# A nanobody against a YolD-like protein

The target is a YolD-like family protein from Paenibacillus sp. J31TS4, possibly a single domain of it: MMLPEHVAEIRRHRAELEKKERPTLDEQQVSLISEAIQASLIDGTDITIKVFDMFEDRYITGRVERVDQQLRQIKLAYDGDYEWIKLSDMIGVVE

The starting binder is a 124-residue nanobody: QVQLVESGGGLVQAGDSLRLACAASGITLSIRAMGWFRQAPGKEREYIARILVIFLDAYYADSVKGRYTISRDNAKNTAYLQMNSLKPEDTANYYCAASSRALASWTPGNDFYWGQGTQVTVSS

In silico complex, binder last:
């Protein structure tokens, strides 16, 4: 198991070699993400969101607890914890 | 069940602006998107615009891009269609539609809740 400081060092080296650009989503992809978010918010069901990262995309699973329309982000709750995820960082959903 | 009531139609002159409203009532939590179609005499119902409920992303048909703006007040469950630079060919009955799905493509055959329509007449 790697220490956090070692992970940070590896990621910094990667940045010098393979920095990624943020993808542009079409209408269909945005519609699907929006529908999944709303369904989770209302029904309390888990969703898995593919989240853009400059170095390595992430899949985060949880329940949408809150939507902030002004900041265009969601509060995704999981395992007694949570994460705010910006819509601009969401690149897909898996149900 | 969802009910939709359009308002704001009327007679205007070419070049004028007009704002339509569509108020939703009933079981509105099921609504994923709201939008507008129009139907000119003797023509099929034409998709115009839609807005997604959760983040208010808006999409437009090419025929109205740049002239129409769709918006929504989530607190009032009301969608608006701002129509600018109106032309005689915009004359039509305008219908509000609401969907329980965030469909990627809107056609008149989709399973929408429909409003009664509001007439817009643009004189030359």
């Amino acid at each position: 198991m790697m220490l956090p400081e070692h992970v940070a060092e590896i990621r910094r080296h990667r940045a010098e070699l393979e920095k990624k650009e943020r993808p542009t989503l079409d209408e269909q992809q945005v519609s699907l993400i929006s529908e999944a978010i709303q369904a989770s918010l209302i029904d309390g069901t888990d969703i898995t969101i593919k989240v853009f990262d400059m170095f390595e995309d992430r899949y985060i699973t949880g329940r949408v607890e809150r939507v902030d329309q002004q900041l265009r982000q969601i509060k995704l709750a999981y395992d007694g914890d949570y994460e705010w995820i910006k819509l601009s960082d969401m690149i897909g959903v898996v149900e | 069940q969802v009910q939709l009531v359009e308002s704001g139609g009327g007679l205007v002159q070419a070049g004028d602006s007009l704002r339509l409203a569509c108020a939703a009532s009933g079981i509105t939590l099921s609504i994923r998107a709201m939008g507008w179609f129009r139907q000119a005499p003797g023509k099929e119902r034409e998709y115009i615009a839609r807005i997604l409920v959760i983040f208010l992303d808006a999409y437009y048909a090419d025929s109205v891009k740049g002239r129409y703006t769709i918006s929504r007040d989530n607190a009032k469950n009301t969608a608006y269609l701002q129509m600018n630079s109106l032309k005689p060919e915009d004359t039509a009955n305008y219908y509000c539609a609401a969907s329980s799905r965030a469909l990627a493509s809107w056609t008149p055959g989709n399973d929408f809740y429909w409003g009664q329509g509001t007439q817009v007449t643009v004189s030359s």

The site follows a target helix from Glu27 to Ile42 and extends to neighboring Val67, Gln69, Arg72 and Leu87. Residues are numbered sequentially along each chain, not by an antibody scheme. Every structure here is modeled, and every verdict on binding is a prediction rather than a measurement. Each candidate is built from and compared with the reference, the best design so far.

## CDR2 and its flanks

The first candidate carries Y59R, replacing a CDR2 tyrosine that rests against target Glu27. It ranks worse, and the model cannot place it reliably. Arginine looks like a natural partner for glutamate, but binder Arg50 already pairs with Glu27, so a second positive charge may not repay the lost packing.

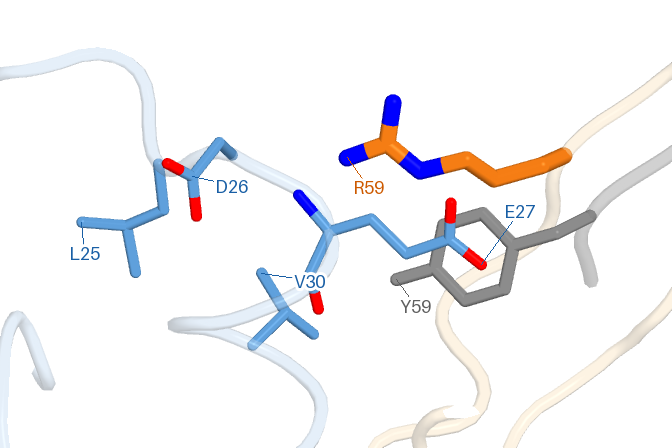
Y59R beside target Glu27 and Val30, with the old side chain in gray, the new one in orange and target residues in blue. Only one of the repeated predictions is pictured each time, with dashes for its possible hydrogen bonds; some don't hold up in repeat predictions, and the text doesn't count them.

L29D/V53K introduces charges at CDR1 Leu29, which grazes target Gln38 and Ile42, and CDR2 Val53, whose backbone hydrogen-bonds to target Gln69. Computed binding goes down. The pose is uncertain, and either charge could be costly to shield from water.

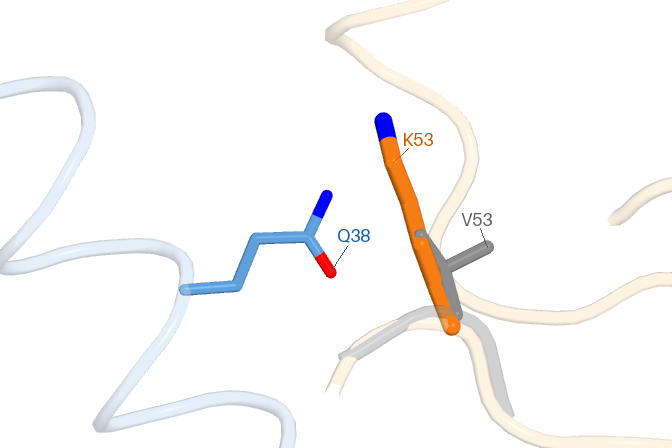
V53K near target Gln38.

In D57Y/S100T, the outgoing Asp57 touches target Val30 and forms a salt bridge with target Arg72, while CDR3 Ser100 only brushes target Glu35. This is a far poorer predicted binder, with no dependable pose. Replacing the salt-bridging carboxylate with a bulky ring is a plausible cause, though the threonine is not tested separately.

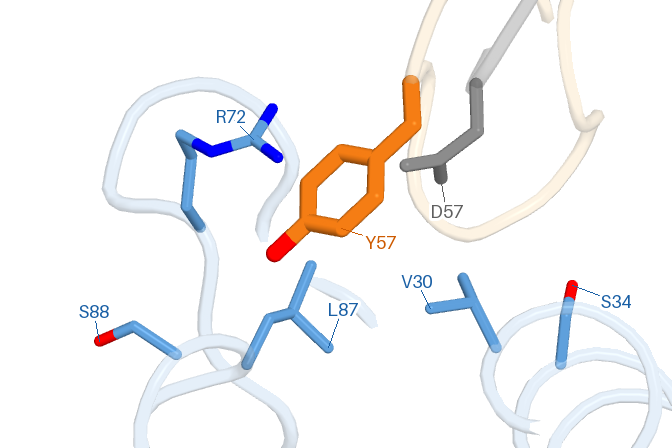
D57Y among target Val30, Ser34, Arg72 and Leu87.

I54S/F55Y alters the tip of CDR2. Ile54 lies against target Ser34, Gln38 and Val67, and Phe55 against target Ile37, Val67, Arg72, Gln73, Ile74 and Leu87; their backbones bond to Gln69 and Arg72, respectively. Predicted affinity decreases sharply, and no convincing complex emerges. Both substitutions bring hydroxyls to a largely nonpolar patch, which probably offers them few partners. The starting design remains the reference.

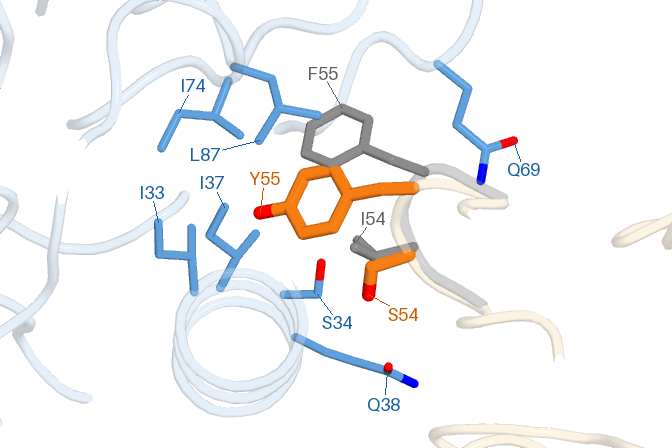
I54S/F55Y overlaid on the reference pose, near target Ile33, Ile37, Gln38 and Leu87.

## CDR1, the helix and the adjoining patch

R32N/L103A shortens two side chains: CDR1 Arg32, which leans on target Gln38, and CDR3 Leu103, which skims target Ser31. The candidate ranks better and becomes the reference. Asn32 keeps the Gln38 contact and hydrogen-bonds to both Gln38 and target Ser34, while Ala103 makes only light contacts. The backbones of binder Leu29 and Ser30 also bond to Gln38, although Val53 loses its bond to target Gln69. Smaller residues may let the loops settle closer to the helix, but this pair does not reveal which substitution matters.

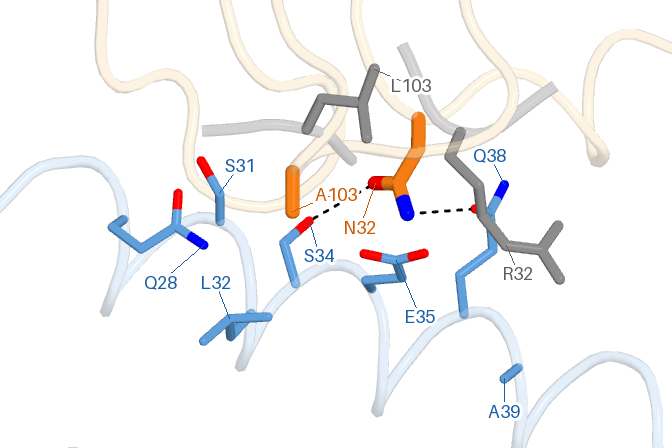
R32N/L103A along target Ser31, Ser34, Glu35 and Gln38.

L29N/L56M changes Leu29, now bonded through its backbone to target Gln38, and Leu56, in marginal contact with target Arg72. Computed binding goes up, and both substitutions are carried forward. Each new residue makes much the same contact as its predecessor. Binder Val53 regains its bond to target Gln69 and Ala103 meets target Leu32, while Ser30 and Asn32 lose their hydrogen bonds to the helix. These trades do not clearly explain the gain.

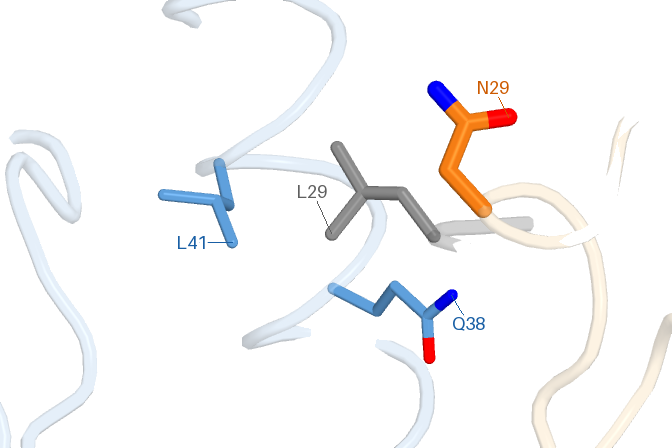
L29N beside target Gln38 and Leu41.

S30Y/F55N replaces Ser30, at the fringe of target Gln38, and Phe55, which now nestles among target Val30, Ile33, Ser34, Ile37 and Leu87. The pair is predicted to be strongly deleterious. Tyr30 reaches target Ile42, but Asn55 retains only the backbone bond to target Arg72. The likeliest cost is that a small polar amide leaves the hydrophobic patch uncovered.

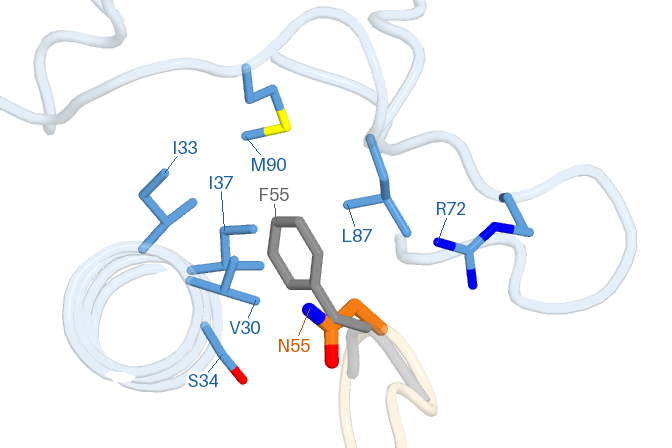
F55N facing target Val30, Ile33, Ile37 and Leu87.

N29Q/I54E lengthens Asn29, whose backbone bonds to target Gln38, and puts an acid in place of Ile54, which contacts target Ile37, Gln38 and Val67. It ranks far worse and cannot be positioned with confidence. Burying a carboxylate against nonpolar side chains is probably unfavorable, although the glutamine may contribute.

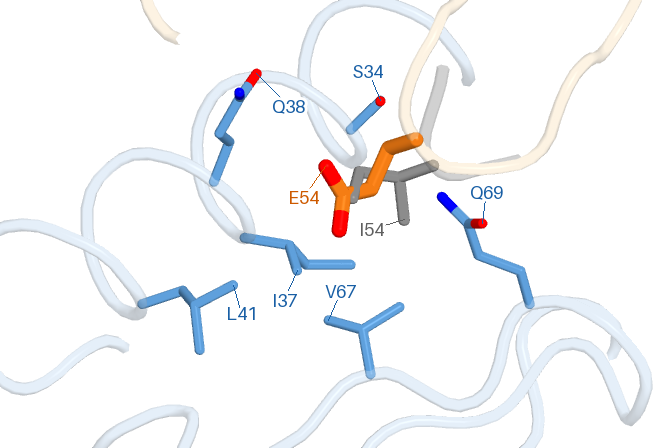
I54E near target Ile37, Gln38 and Val67.

I31P acts on another CDR1 residue with a backbone bond to target Gln38. Predicted affinity decreases. Pro31 makes only glancing contact, and binder Asn29 loses its own bond to Gln38, though Ser30 gains one. Proline lacks an amide hydrogen and restricts the backbone, so it may disturb the way this loop holds the glutamine.

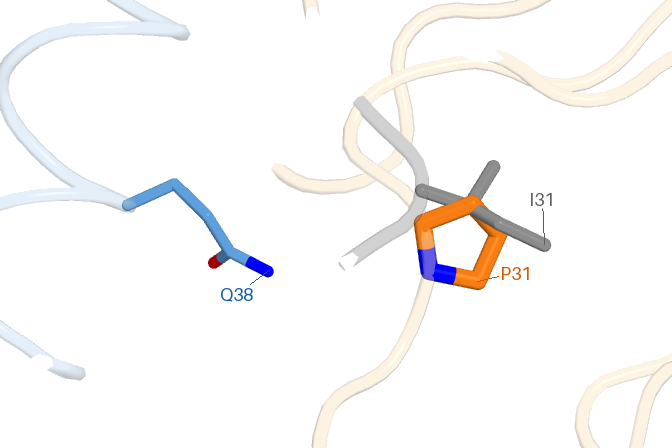
I31P next to target Gln38.

S30I enlarges the serine that lies just within reach of target Gln38. The substitution is predicted to be neutral and is not kept. Ile30 brushes Gln38 and target Ile42, suggesting a position too peripheral to matter much. Binder Asn32 recovers its hydrogen bonds to target Ser34 and Gln38 with no evident benefit.

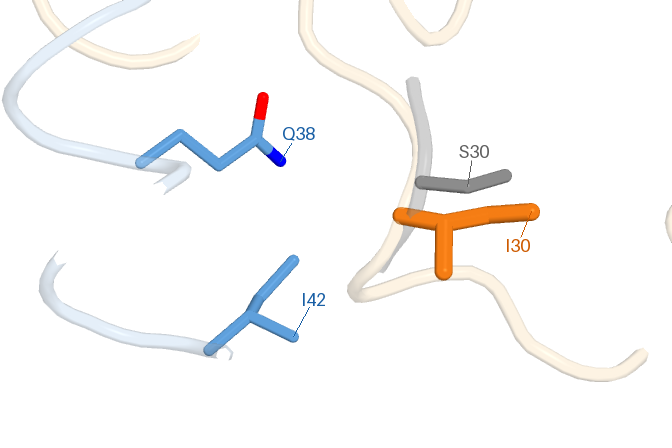
S30I near target Gln38 and Ile42.

N32R restores the original arginine where Asn32 sits against target Gln38. Computed binding goes down steeply. Arg32 still touches Gln38, but binder Asn29 loses its backbone bond there, and Phe55 shifts from target Val30 and Ile33 toward Val67, Arg72 and Gln73. The long side chain appears to change how both loops sit. This isolated reversal supports a role for Asn32 in the earlier gain from R32N/L103A.

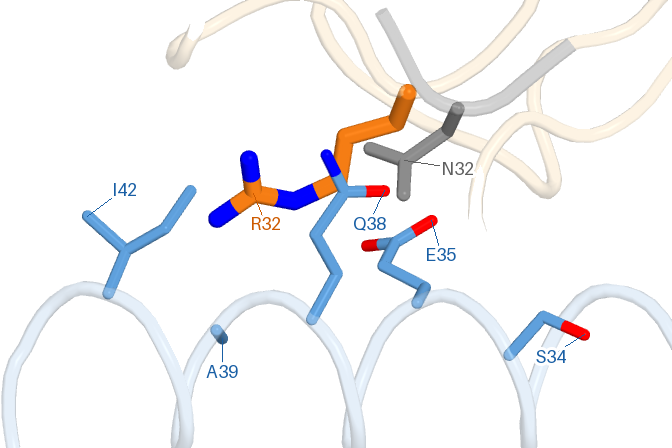
N32R beside target Ser34, Glu35 and Gln38.

N29S/N32R combines that arginine with a serine at position 29, replacing two asparagines that contact target Gln38. The result is a much poorer predicted binder. Ser29 has no persistent target contact, and Phe55 again leaves target Val30 and Ile33. Since N32R alone has a similar effect, little can be concluded about the serine.

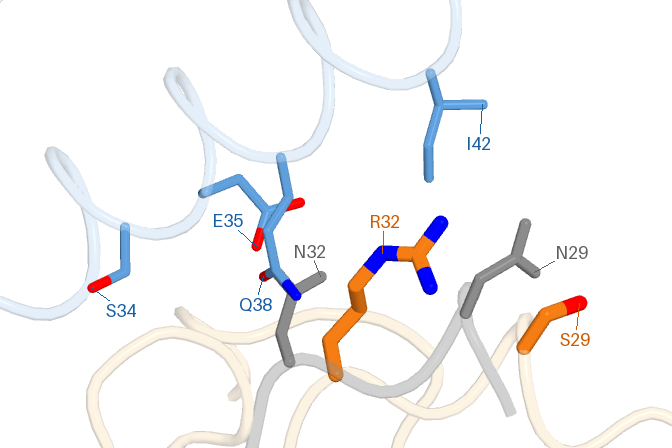
N29S/N32R near target Ser34, Glu35, Gln38 and Ile42.

F55M exchanges the ring lodged among target Val30, Ile33, Ser34, Ile37 and Leu87 for a flexible, sulfur-containing chain. Predicted affinity increases, making this the new reference. Met55 keeps these contacts except Ile37, preserves the backbone bond to target Arg72 and adds one to Ser34. Nearby, binder Leu52, Met56 and Asp57 gain contacts with target Ser34, Gln69 and Val30, respectively, while Asn32 slips off Gln38. Unlike asparagine, methionine keeps the position nonpolar, and its flexibility may let CDR2 fit more snugly.

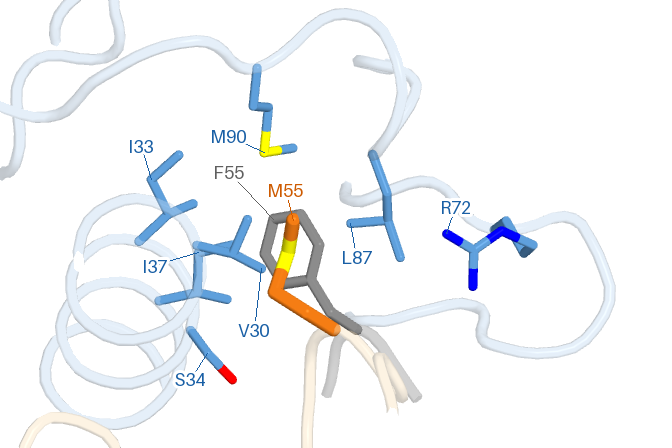
F55M among target Val30, Ile33, Ser34, Ile37 and Leu87.

## The helix glutamates and the CDR2 tip

R101Y replaces a CDR3 arginine that lies along target Glu35 and forms a salt bridge with it. The candidate ranks worse. Tyr101 hardly reaches the glutamate, and the loss of charge pairing is the probable reason.

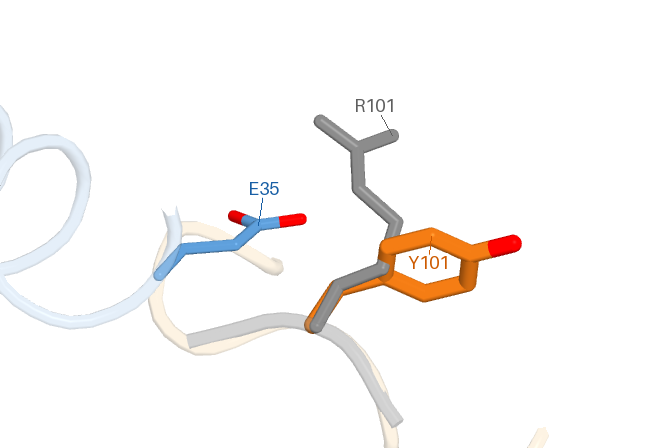
R101Y opposite target Glu35.

I54V/Y59Q trims Ile54, in contact with target Ser34, Ile37, Gln38 and Val67, and replaces the Tyr59 ring at target Glu27. Computed binding goes down. Val54 no longer reaches Val67, and its backbone bonds to Ser34 instead of target Gln69. Gln59 swaps packing for a hydrogen bond to Glu27. Lost packing at either position could be responsible.

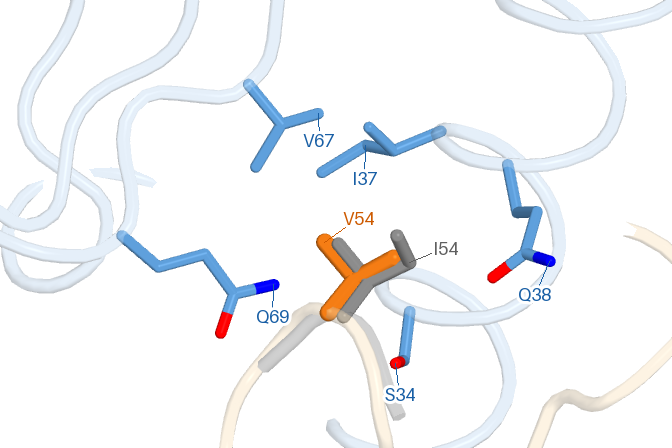
I54V near target Ser34, Ile37, Gln38 and Val67.

Y59V puts a small branched residue in place of the tyrosine against target Glu27. Predicted affinity is essentially unchanged, so the reference stays. Val59 maintains the contact, suggesting that packing here does not require a ring. Binder Arg50 loses its salt bridge to Glu27, and Met56 and framework Asn74 lose touch with target Gln69, while Ile54 gains a backbone bond to target Arg72.

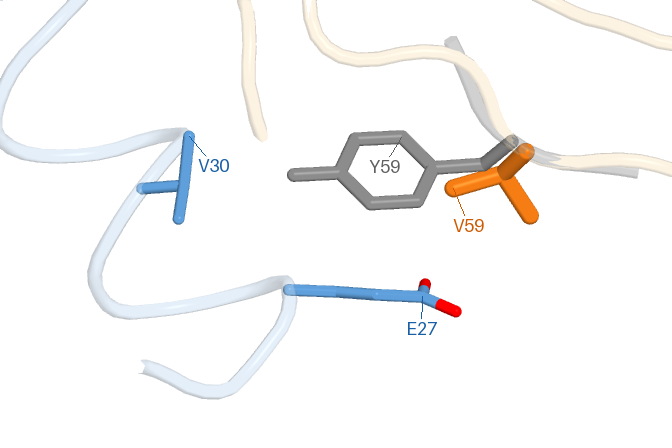
Y59V beside target Glu27 and Val30.

V53N/I54L changes two neighbors whose backbones bond to target Gln69, with Ile54 also covering target Ser34, Ile37, Gln38 and Val67. The pair is predicted to be highly deleterious. Asn53 loses its bond, Leu54 loses the Gln38 contact, and binder Met56 and Asn74 part from Gln69. Both original residues are beta-branched and may help shape the loop, but their contributions cannot be separated.

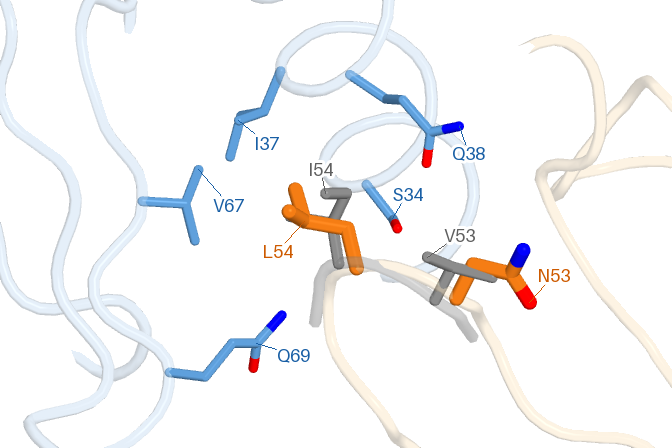
V53N/I54L around target Ile37, Gln38, Val67 and Gln69.

## The assembled interface

The best design overall is the F55M candidate, which carries L29N/R32N/F55M/L56M/L103A. It is a far better predicted binder than the starting nanobody, and its interface is modeled with confidence.

Its sequence is: QVQLVESGGGLVQAGDSLRLACAASGITNSINAMGWFRQAPGKEREYIARILVIMMDAYYADSVKGRYTISRDNAKNTAYLQMNSLKPEDTANYYCAASSRAAASWTPGNDFYWGQGTQVTVSS

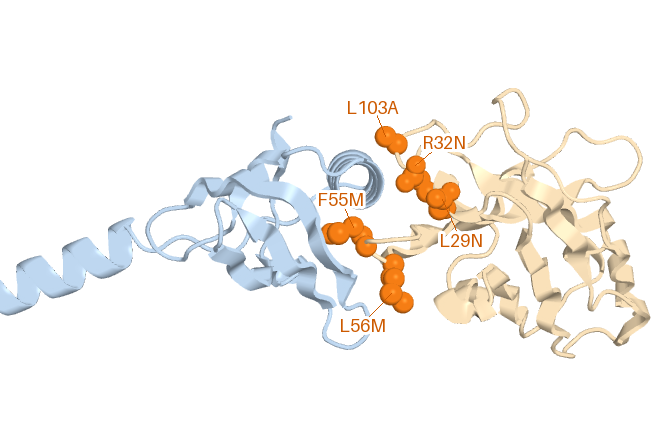
The final complex, with the target in pale blue, the binder in pale orange and side chains that differ from the start as orange spheres.

The predictions favor a nonpolar CDR2 tip over the target patch formed by Val30, Ile33, Ile37, Val67 and Leu87. Methionine outranks phenylalanine at binder position 55, and isoleucine remains the choice at 54, although its alternatives appear only in pairs. Backbone hydrogen bonds from binder residues 53 to 55 secure this loop to target Ser34, Gln69 and Arg72.

Along the helix, the models favor a CDR1 that holds target Gln38 through the backbones of residues 29 and 31, with compact asparagine at 32. In CDR3, Arg101 pairs with target Glu35, and the small Ala102 and Ala103 lie close against the helix. Binder positions 30 and 59 show some latitude, accepting isoleucine and valine, respectively.

The predictions argue against arginine at binder positions 32 and 59, proline at 31, and giving up the positive charge at 101. Less conclusively, because the evidence comes from paired substitutions, they also disfavor polar or charged side chains at 53 to 55 and a bulky ring in place of Asp57.